# Antibody Fv mutants against a bacterial acyl carrier protein

Target, acyl carrier protein (residues unprefixed): MGTEILAIRVKRVISEVLGVPEYEVTDEAIFVEDLGADSLDIVELVMALEEEFDHDVPENSLADLRTVGDVVNYLTSHKDSL

Starting Fv (heavy chain H:, light chain L:, each numbered sequentially): VH: QVQLQESGPGLVKPSETLSLTCTVSGGSINERGSLWGWIRQPPGKGLEWIGSIIIAESTYYNPSLKSRVTISVDTSKNQFSLKMNSMTAADTAVYYCAREYIIRDEKSRYRVTIYVDYWGQGTLVTVSS VL: QSALTQPPSVSGAPGQRVAISCTGSSANILSDNGVHWYQQLPRTAPKLLIYGDDKRASGVPDRFSGSQSGTSASLVITGLQPEDEADYFCQSFERRETRLVFGTGTKVTVL

Folding the sequences together gives this model.
Amino acid sequence: MGTEILAIRVKRVISEVLGVPEYEVTDEAIFVEDLGADSLDIVELVMALEEEFDHDVPENSLADLRTVGDVVNYLTSHKDSL
Amino acid sequence: QVQLQESGPGLVKPSETLSLTCTVSGGSINERGSLWGWIRQPPGKGLEWIGSIIIAESTYYNPSLKSRVTISVDTSKNQFSLKMNSMTAADTAVYYCAREYIIRDEKSRYRVTIYVDYWGQGTLVTVSS
Amino acid sequence: QSALTQPPSVSGAPGQRVAISCTGSSANILSDNGVHWYQQLPRTAPKLLIYGDDKRASGVPDRFSGSQSGTSASLVITGLQPEDEADYFCQSFERRETRLVFGTGTKVTVL
């Protein structure tokens, strides 16, 4: 799957889970500060991404994934597992 | 097996602050996927959720109680606590501590649901002068 | 404060079937939210009975079953036994307000 298509799918999932317009879901957007995510939003996002890509997300990766771009980069680097 | 035990005073005077502690045994309070919460039941009445905490992240409160409730954690003692200010007779109830569990809601691709999988035995708190 | 609506009481003879309804509100529609059920035996803490509409907790007999249809959920007890005399509560998670919402409770009486 191409990196651009992967990024589009990731941003769509984020938009749906967090209830924000897709145009706000930029690579630089910070989940907490910019998109208003709380702890349960992050849990829901992880579950939705695991469902979308049929892949377990590592146990502690949420603490390291501050921005939308961080998530896109993470999933791109694990593309062969997807 | 996880067990929960409430401790604290059974009698509180009006306008004073209730302080309860829940001791967790048979498991760690830092367990992933769990929330730790407080639920109360006035004598002969139903169950009312007070609030829940995800360790080191977020605390959620019943909006009707939020202004006077604080839930906190002491991980070194494997305990969590409830403080409730400005107690009145209407706050007389059995207070339960609880372990709550987050699962995927099968009716939604993107949502979770939360249920209580373990309850403490409950402690009666009477508000009387 | 919203609550899920349950009948105050239901009764049945031993061996019979009883059903307990649980109805949500427009803010907490049960077709969109998982429903969980608790049994509270007299003078005891509640215990989990059913979660996610229809999944039995460990150790719960299969004569207890849950379902959800339309705007309500149901707990059914078949083969009613004297030890089933208890209070039963439904519960959902209201994601909009981020809170646990309990039903009003149903007392089951075994005749």

All structures and binding effects are model predictions, and experiments might show something different.

## CDR-H3 and CDR-H1

Mutant 1 combines H:p.Arg104Pro, H:p.Arg109Pro and H:p.Arg111Ser, and predicted affinity is far lower. Originally, H:Arg104 hydrogen-bonds to the Met47 backbone, H:Arg109 forms a salt bridge with Glu52, and H:Arg111 grazes Glu44. The mutant cannot be placed reliably, but removing three positive charges may weaken attraction to this acidic target. The starting Fv remains the working design.

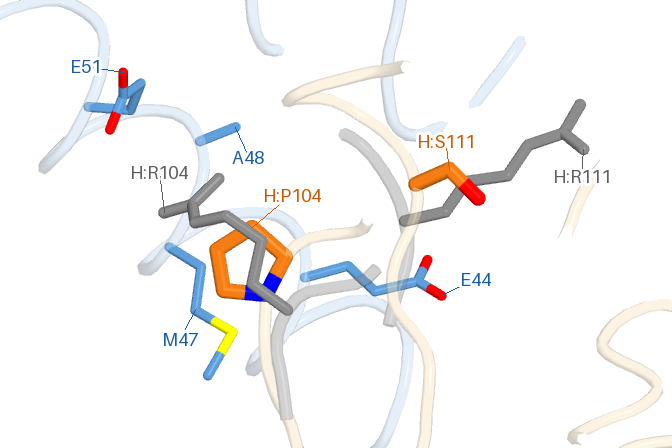
H:p.Arg104Pro and H:p.Arg111Ser near Glu44, Met47, Ala48 and Glu51, with old side chains gray, new ones orange and target residues blue. Dashes in these pictures mark polar contacts in a single prediction; the text goes by what most predictions agree on, which may be fewer bonds.

With H:p.Ile102Tyr and H:p.Val112Ile, mutant 2 leaves computed binding essentially unchanged. H:Tyr102 rests on Val43 and Met47, which isoleucine only brushes, and hydrogen-bonds to Glu59. H:Ile112 adds Leu40 to valine's contacts with Glu44 and Met47. The extra contacts bring no net benefit, and neither mutation is kept.

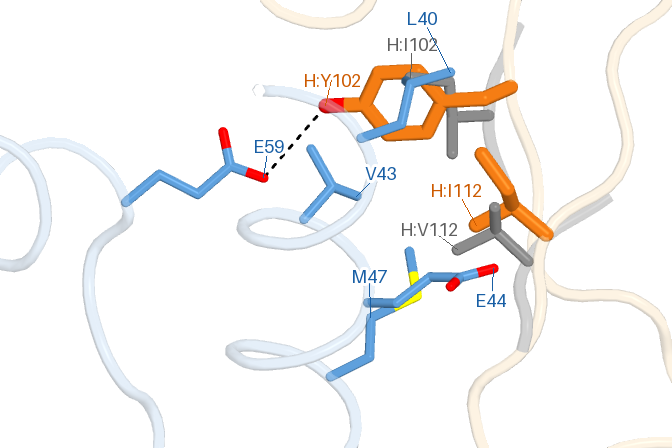
H:p.Ile102Tyr and H:p.Val112Ile with Leu40, Val43, Glu44, Met47 and Glu59.

Mutant 3, H:p.Arg32Phe, is favored by the calculation. In CDR-H1, arginine contacts only Glu59, whereas phenylalanine also lies against Val43, Val46 and Leu62. This nonpolar patch probably suits an aromatic ring better than a charged group. Nearby, H:Ile102 settles onto Val43 and Met47. This becomes the working design.

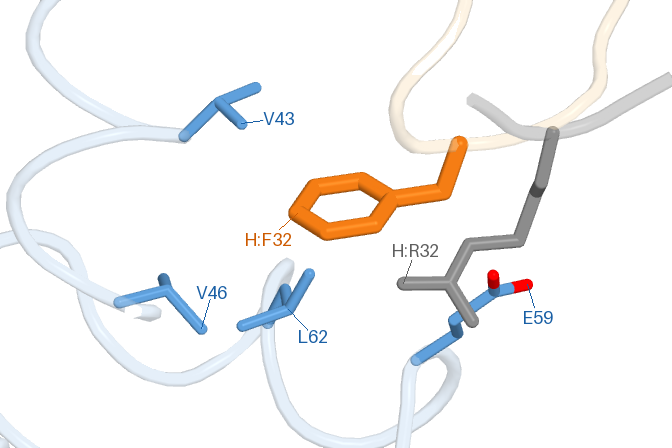
H:p.Arg32Phe with Val43, Val46, Glu59 and Leu62.

## CDR-H2 and the CDR3 loops

Computed binding goes down for mutant 4, carrying H:p.Ser58Thr, H:p.Arg104Pro and H:p.Arg111Ser. H:Thr58 keeps one hydrogen bond to Ser39 but loses the one to its backbone. H:Pro104 trades the working design's Glu51 salt bridge for contact with Met47. H:Ser111 gives up a Glu44 salt bridge and hydrogen bonds to the Glu16 and Val17 backbones. These polar losses plausibly contribute, though their shares are unresolved.

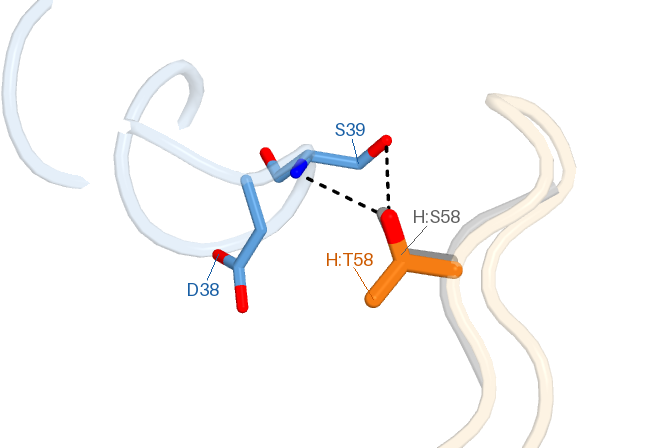
H:p.Ser58Thr beside Asp38 and Ser39.

H:p.Ile103Leu alone, in mutant 5, gives lower predicted affinity. Neither side chain touches the target consistently, so contacts offer no explanation. The β-branched isoleucine might help shape CDR-H3.

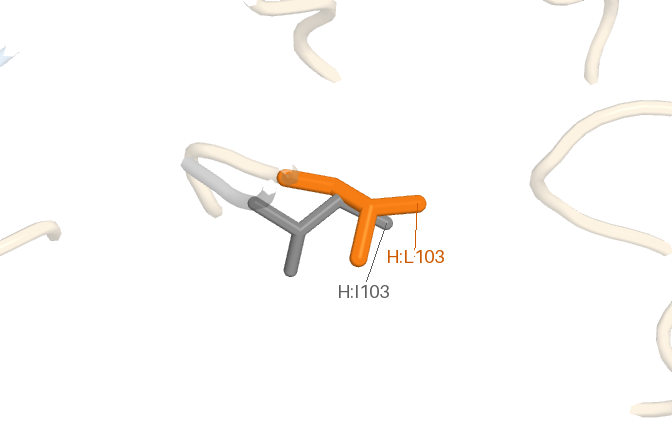
H:p.Ile103Leu, with no target residue close enough to draw.

Mutant 6, H:p.Ser58Asn, is neither favored nor disfavored by the calculation. Asparagine reproduces serine's hydrogen bonds to Ser39 and its backbone while adding contact with Asp38. Either small polar residue seems adequate, and the working design retains serine.

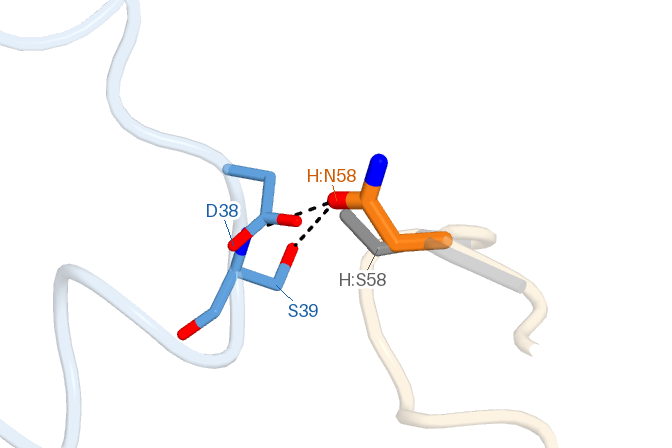
H:p.Ser58Asn beside Asp38 and Ser39.

Pairing H:p.Arg104Ile with L:p.Arg95Leu in mutant 7 sends computed binding sharply down. Nonpolar side chains cannot replace the salt bridges from H:Arg104 to Glu51 or from L:Arg95, in CDR-L3, to Asp41 and Glu44. That is a likely cause, although the mutant's placement is uncertain.

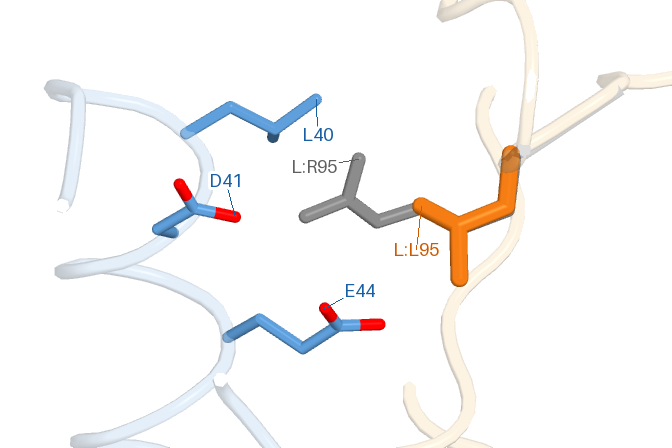
L:p.Arg95Leu overlaid on the earlier design's pose, with Leu40, Asp41 and Glu44.

The calculation disfavors mutant 8, H:p.Ile55Asn with H:p.Lys107Leu. Neither original residue makes a lasting contact; H:Asn55 merely skims Ser39 and Val43, and H:Leu107 stays clear. Elsewhere, some contacts form, but H:Phe32 leaves Leu62, H:Tyr60 leaves Leu40, and H:Ser58 loses its bond to the Ser39 backbone. These shifts or the lost charge could be responsible.

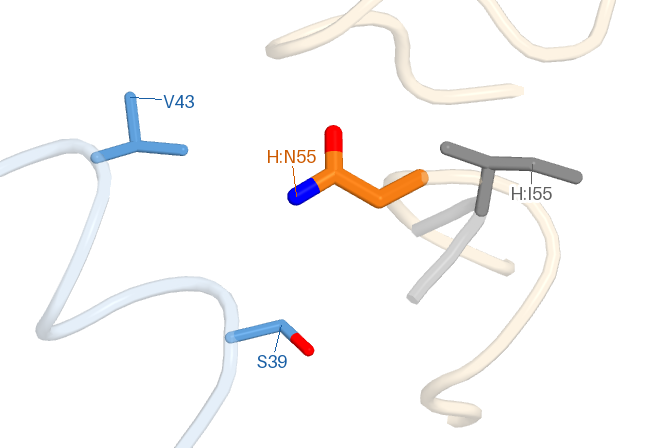
H:p.Ile55Asn near Ser39 and Val43.

For mutant 9, H:p.Arg104Ser plus H:p.Val112Ala, predicted affinity is much lower. H:Ser104 loses the Glu51 salt bridge and scarcely reaches Met47. H:Ala112 preserves valine's Glu44 contact and its own backbone hydrogen bond to that residue. Shrinking both side chains may leave this helical face poorly covered.

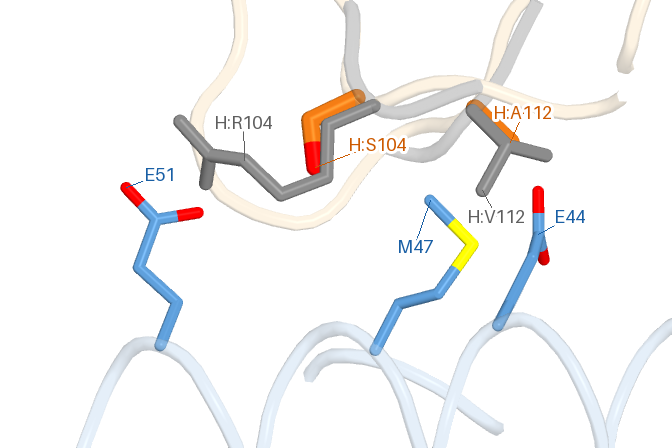
H:p.Arg104Ser and H:p.Val112Ala with Glu44, Met47 and Glu51.

Mutant 10 introduces H:p.Arg111Ile and H:p.Ile114Val and is strongly disfavored by the calculation. No dependable pose emerges. Isoleucine cannot supply the bonds that H:Arg111 makes to Glu44 and the Glu16 and Val17 backbones, and the shorter H:Val114 may reach Leu40 less well. Mutant 3 remains the working design.

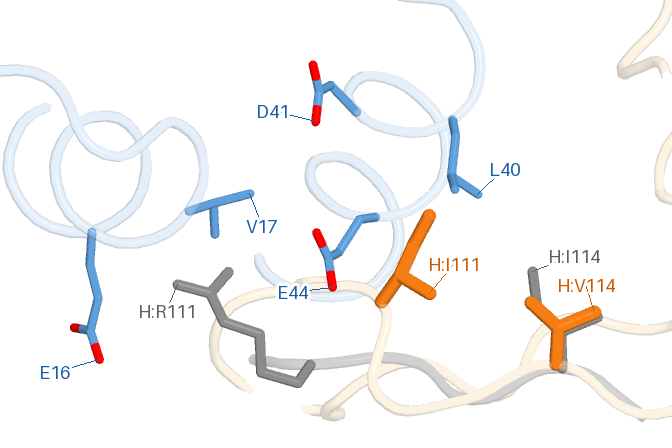
H:p.Arg111Ile and H:p.Ile114Val overlaid on the earlier design's pose, with Glu16, Val17, Leu40, Asp41 and Glu44.

## Around target Ser39, Met47 and Glu51

Computed binding goes up in mutant 11, with H:p.Gly33Lys, H:p.Ser58Asn and H:p.Ile102Val. H:Lys33 reaches Met47, where glycine makes no stable contact, and H:Val112 also gains contact with Met47. H:Val102 still covers Val43 and Met47, while H:Asn58 behaves as in mutant 6. Since that mutation alone was neutral, fuller enclosure of the methionine is a plausible explanation. All three enter the working design.

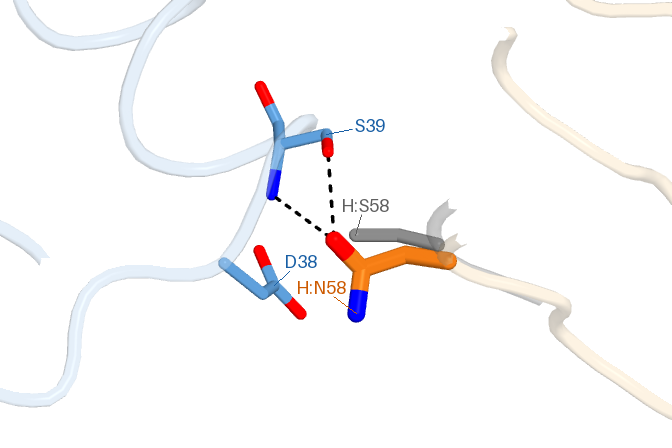
H:p.Ser58Asn with Asp38 and Ser39.

Mutant 12, H:p.Arg109Tyr with H:p.Ile114Trp, has far lower predicted affinity. H:Tyr109 leans on Glu51, replacing an arginine that here only brushes Glu51 and Glu52. H:Trp114 touches Leu40 as isoleucine does, but H:Val102 loses Met47. The contacts hardly explain so large a drop; the tryptophan's bulk or the lost charge may matter.

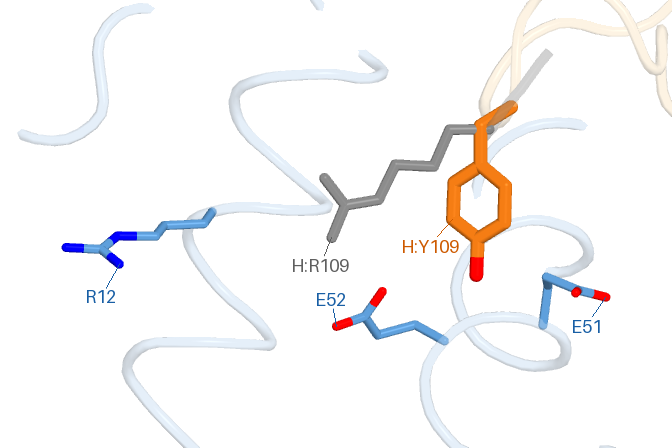
H:p.Arg109Tyr near Arg12, Glu51 and Glu52.

The calculation favors mutant 13, which joins H:p.Ile55Asn and H:p.Arg104Pro. H:Asn55 hydrogen-bonds to Ser39, where isoleucine has no steady partner. H:Pro104 exchanges the Glu51 salt bridge for contact with Met47, possibly stiffening the loop, while H:Val112 moves off Met47. Both mutations appeared in disfavored mutants, so their earlier companions or the background probably mattered. The pair joins the working design.

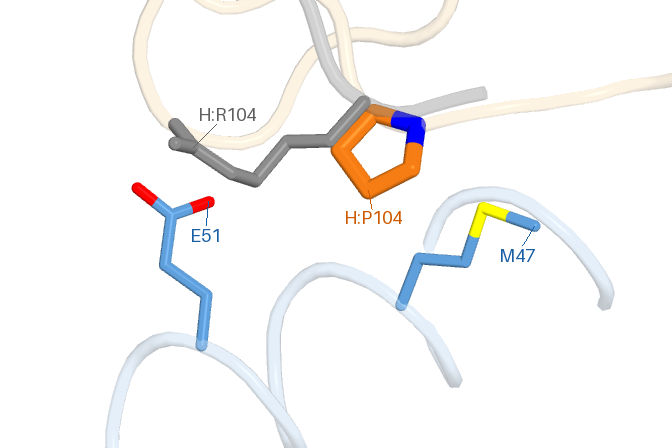
H:p.Arg104Pro with Met47 and Glu51.

In mutant 14, H:p.Val102Leu and H:p.Pro104Val bring computed binding down steeply. H:Leu102 adds Leu40 to its Val43 and Met47 contacts, and H:Val104 still touches Met47. H:Lys33 gains a salt bridge to Glu50, but H:Ile54 loses Ser39, H:Tyr60 its packing against Asp38, and H:Tyr110 its backbone bond to Glu51. A changed loop shape may be disturbing the wider fit.

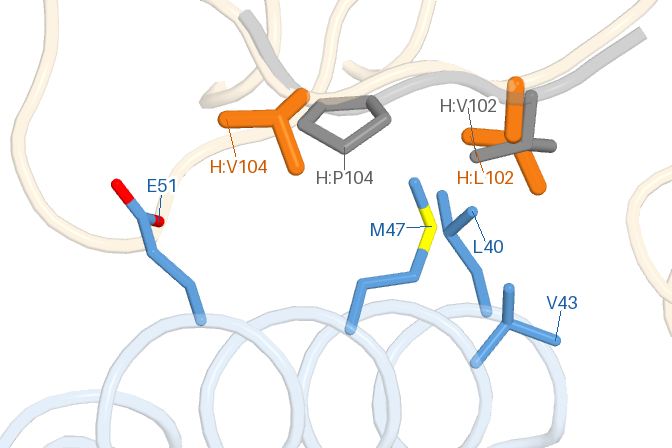
H:p.Val102Leu and H:p.Pro104Val with Leu40, Val43, Met47 and Glu51.

## The tyrosines of CDR-H3 and CDR-H2

Predicted affinity is much lower for mutant 15, H:p.Tyr110Val. Tyrosine spans two target helices, touching Val13, Glu16, Val17, Ala48 and Glu51 and hydrogen-bonding to Glu52. Valine reaches only Glu16 and Val17, and neighboring H:Arg111 loses its bonds to Glu44 and the Val17 backbone. The ring apparently both fills this site and positions the loop.

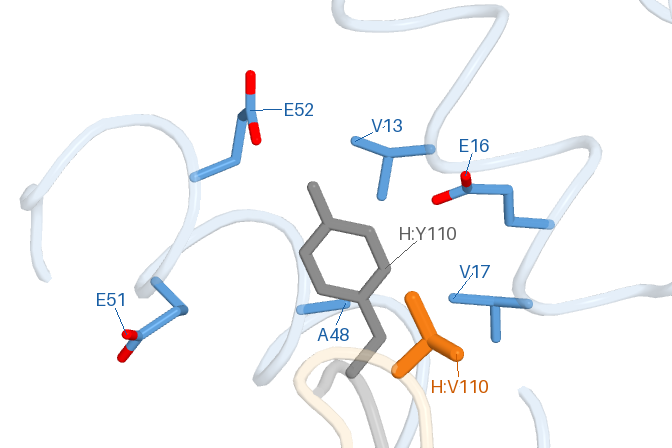
H:p.Tyr110Val with Val13, Glu16, Val17, Ala48, Glu51 and Glu52.

Mutant 16, H:p.Tyr60Val, is heavily disfavored by the calculation. Tyrosine lies against Asp38 and Leu40 and hydrogen-bonds to Asp38, whereas valine makes no sustained contact. H:Asn55 also loses its bond to Ser39. Valine presumably lacks the reach and polar tip needed here, and the working design is unchanged.

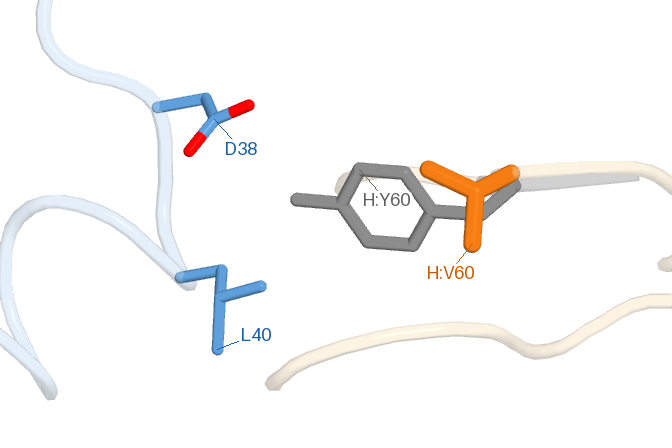
H:p.Tyr60Val with Asp38 and Leu40.

## The whole interface

Mutant 13 is the best design overall, with a confidently modelled interface and far higher predicted affinity than the starting Fv. It carries H:p.Arg32Phe, H:p.Gly33Lys, H:p.Ile55Asn, H:p.Ser58Asn, H:p.Ile102Val and H:p.Arg104Pro.

Its sequence is: VH: QVQLQESGPGLVKPSETLSLTCTVSGGSINEFKSLWGWIRQPPGKGLEWIGSIINAENTYYNPSLKSRVTISVDTSKNQFSLKMNSMTAADTAVYYCAREYVIPDEKSRYRVTIYVDYWGQGTLVTVSS VL: QSALTQPPSVSGAPGQRVAISCTGSSANILSDNGVHWYQQLPRTAPKLLIYGDDKRASGVPDRFSGSQSGTSASLVITGLQPEDEADYFCQSFERRETRLVFGTGTKVTVL

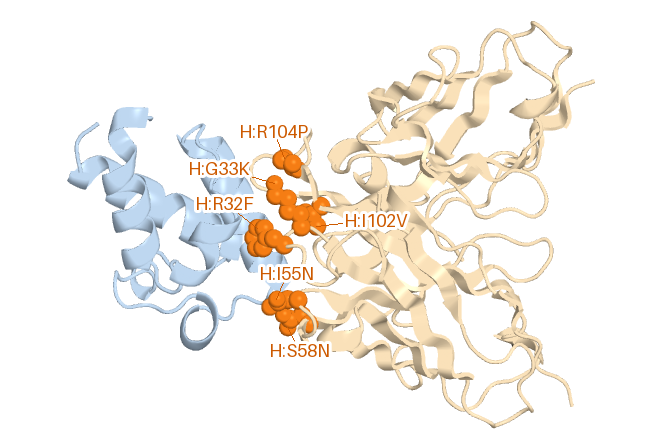
The final complex, with the target pale blue, the binder pale orange and side chains that differ from the start as orange spheres.

The predictions favor a binder that covers this target's nonpolar patches and complements the acidic residues around them. Single mutations support three aromatic anchors: H:Phe32 on Val43, Val46 and Leu62, H:Tyr60 at Asp38 and Leu40, and H:Tyr110 between the helices bearing Val17 and Ala48.

With less direct evidence, they favor H:Lys33, H:Val102 and H:Pro104 around Met47, H:Ile114 on Leu40, and small hydrogen-bonding residues at H:55 and H:58 facing Ser39. Positive charge appears suited to H:111 and L:95, opposite Glu44 and Asp41, and to H:109 near Glu52, whereas H:104 can do without it.

The calculations argue against shrinking either tyrosine to valine, removing several arginines together, or replacing H:Ile103 with leucine, even though it lies off the interface. Extra bulk at H:102, H:112 or H:114 brings no predicted gain in the combinations tried, even when it adds contacts.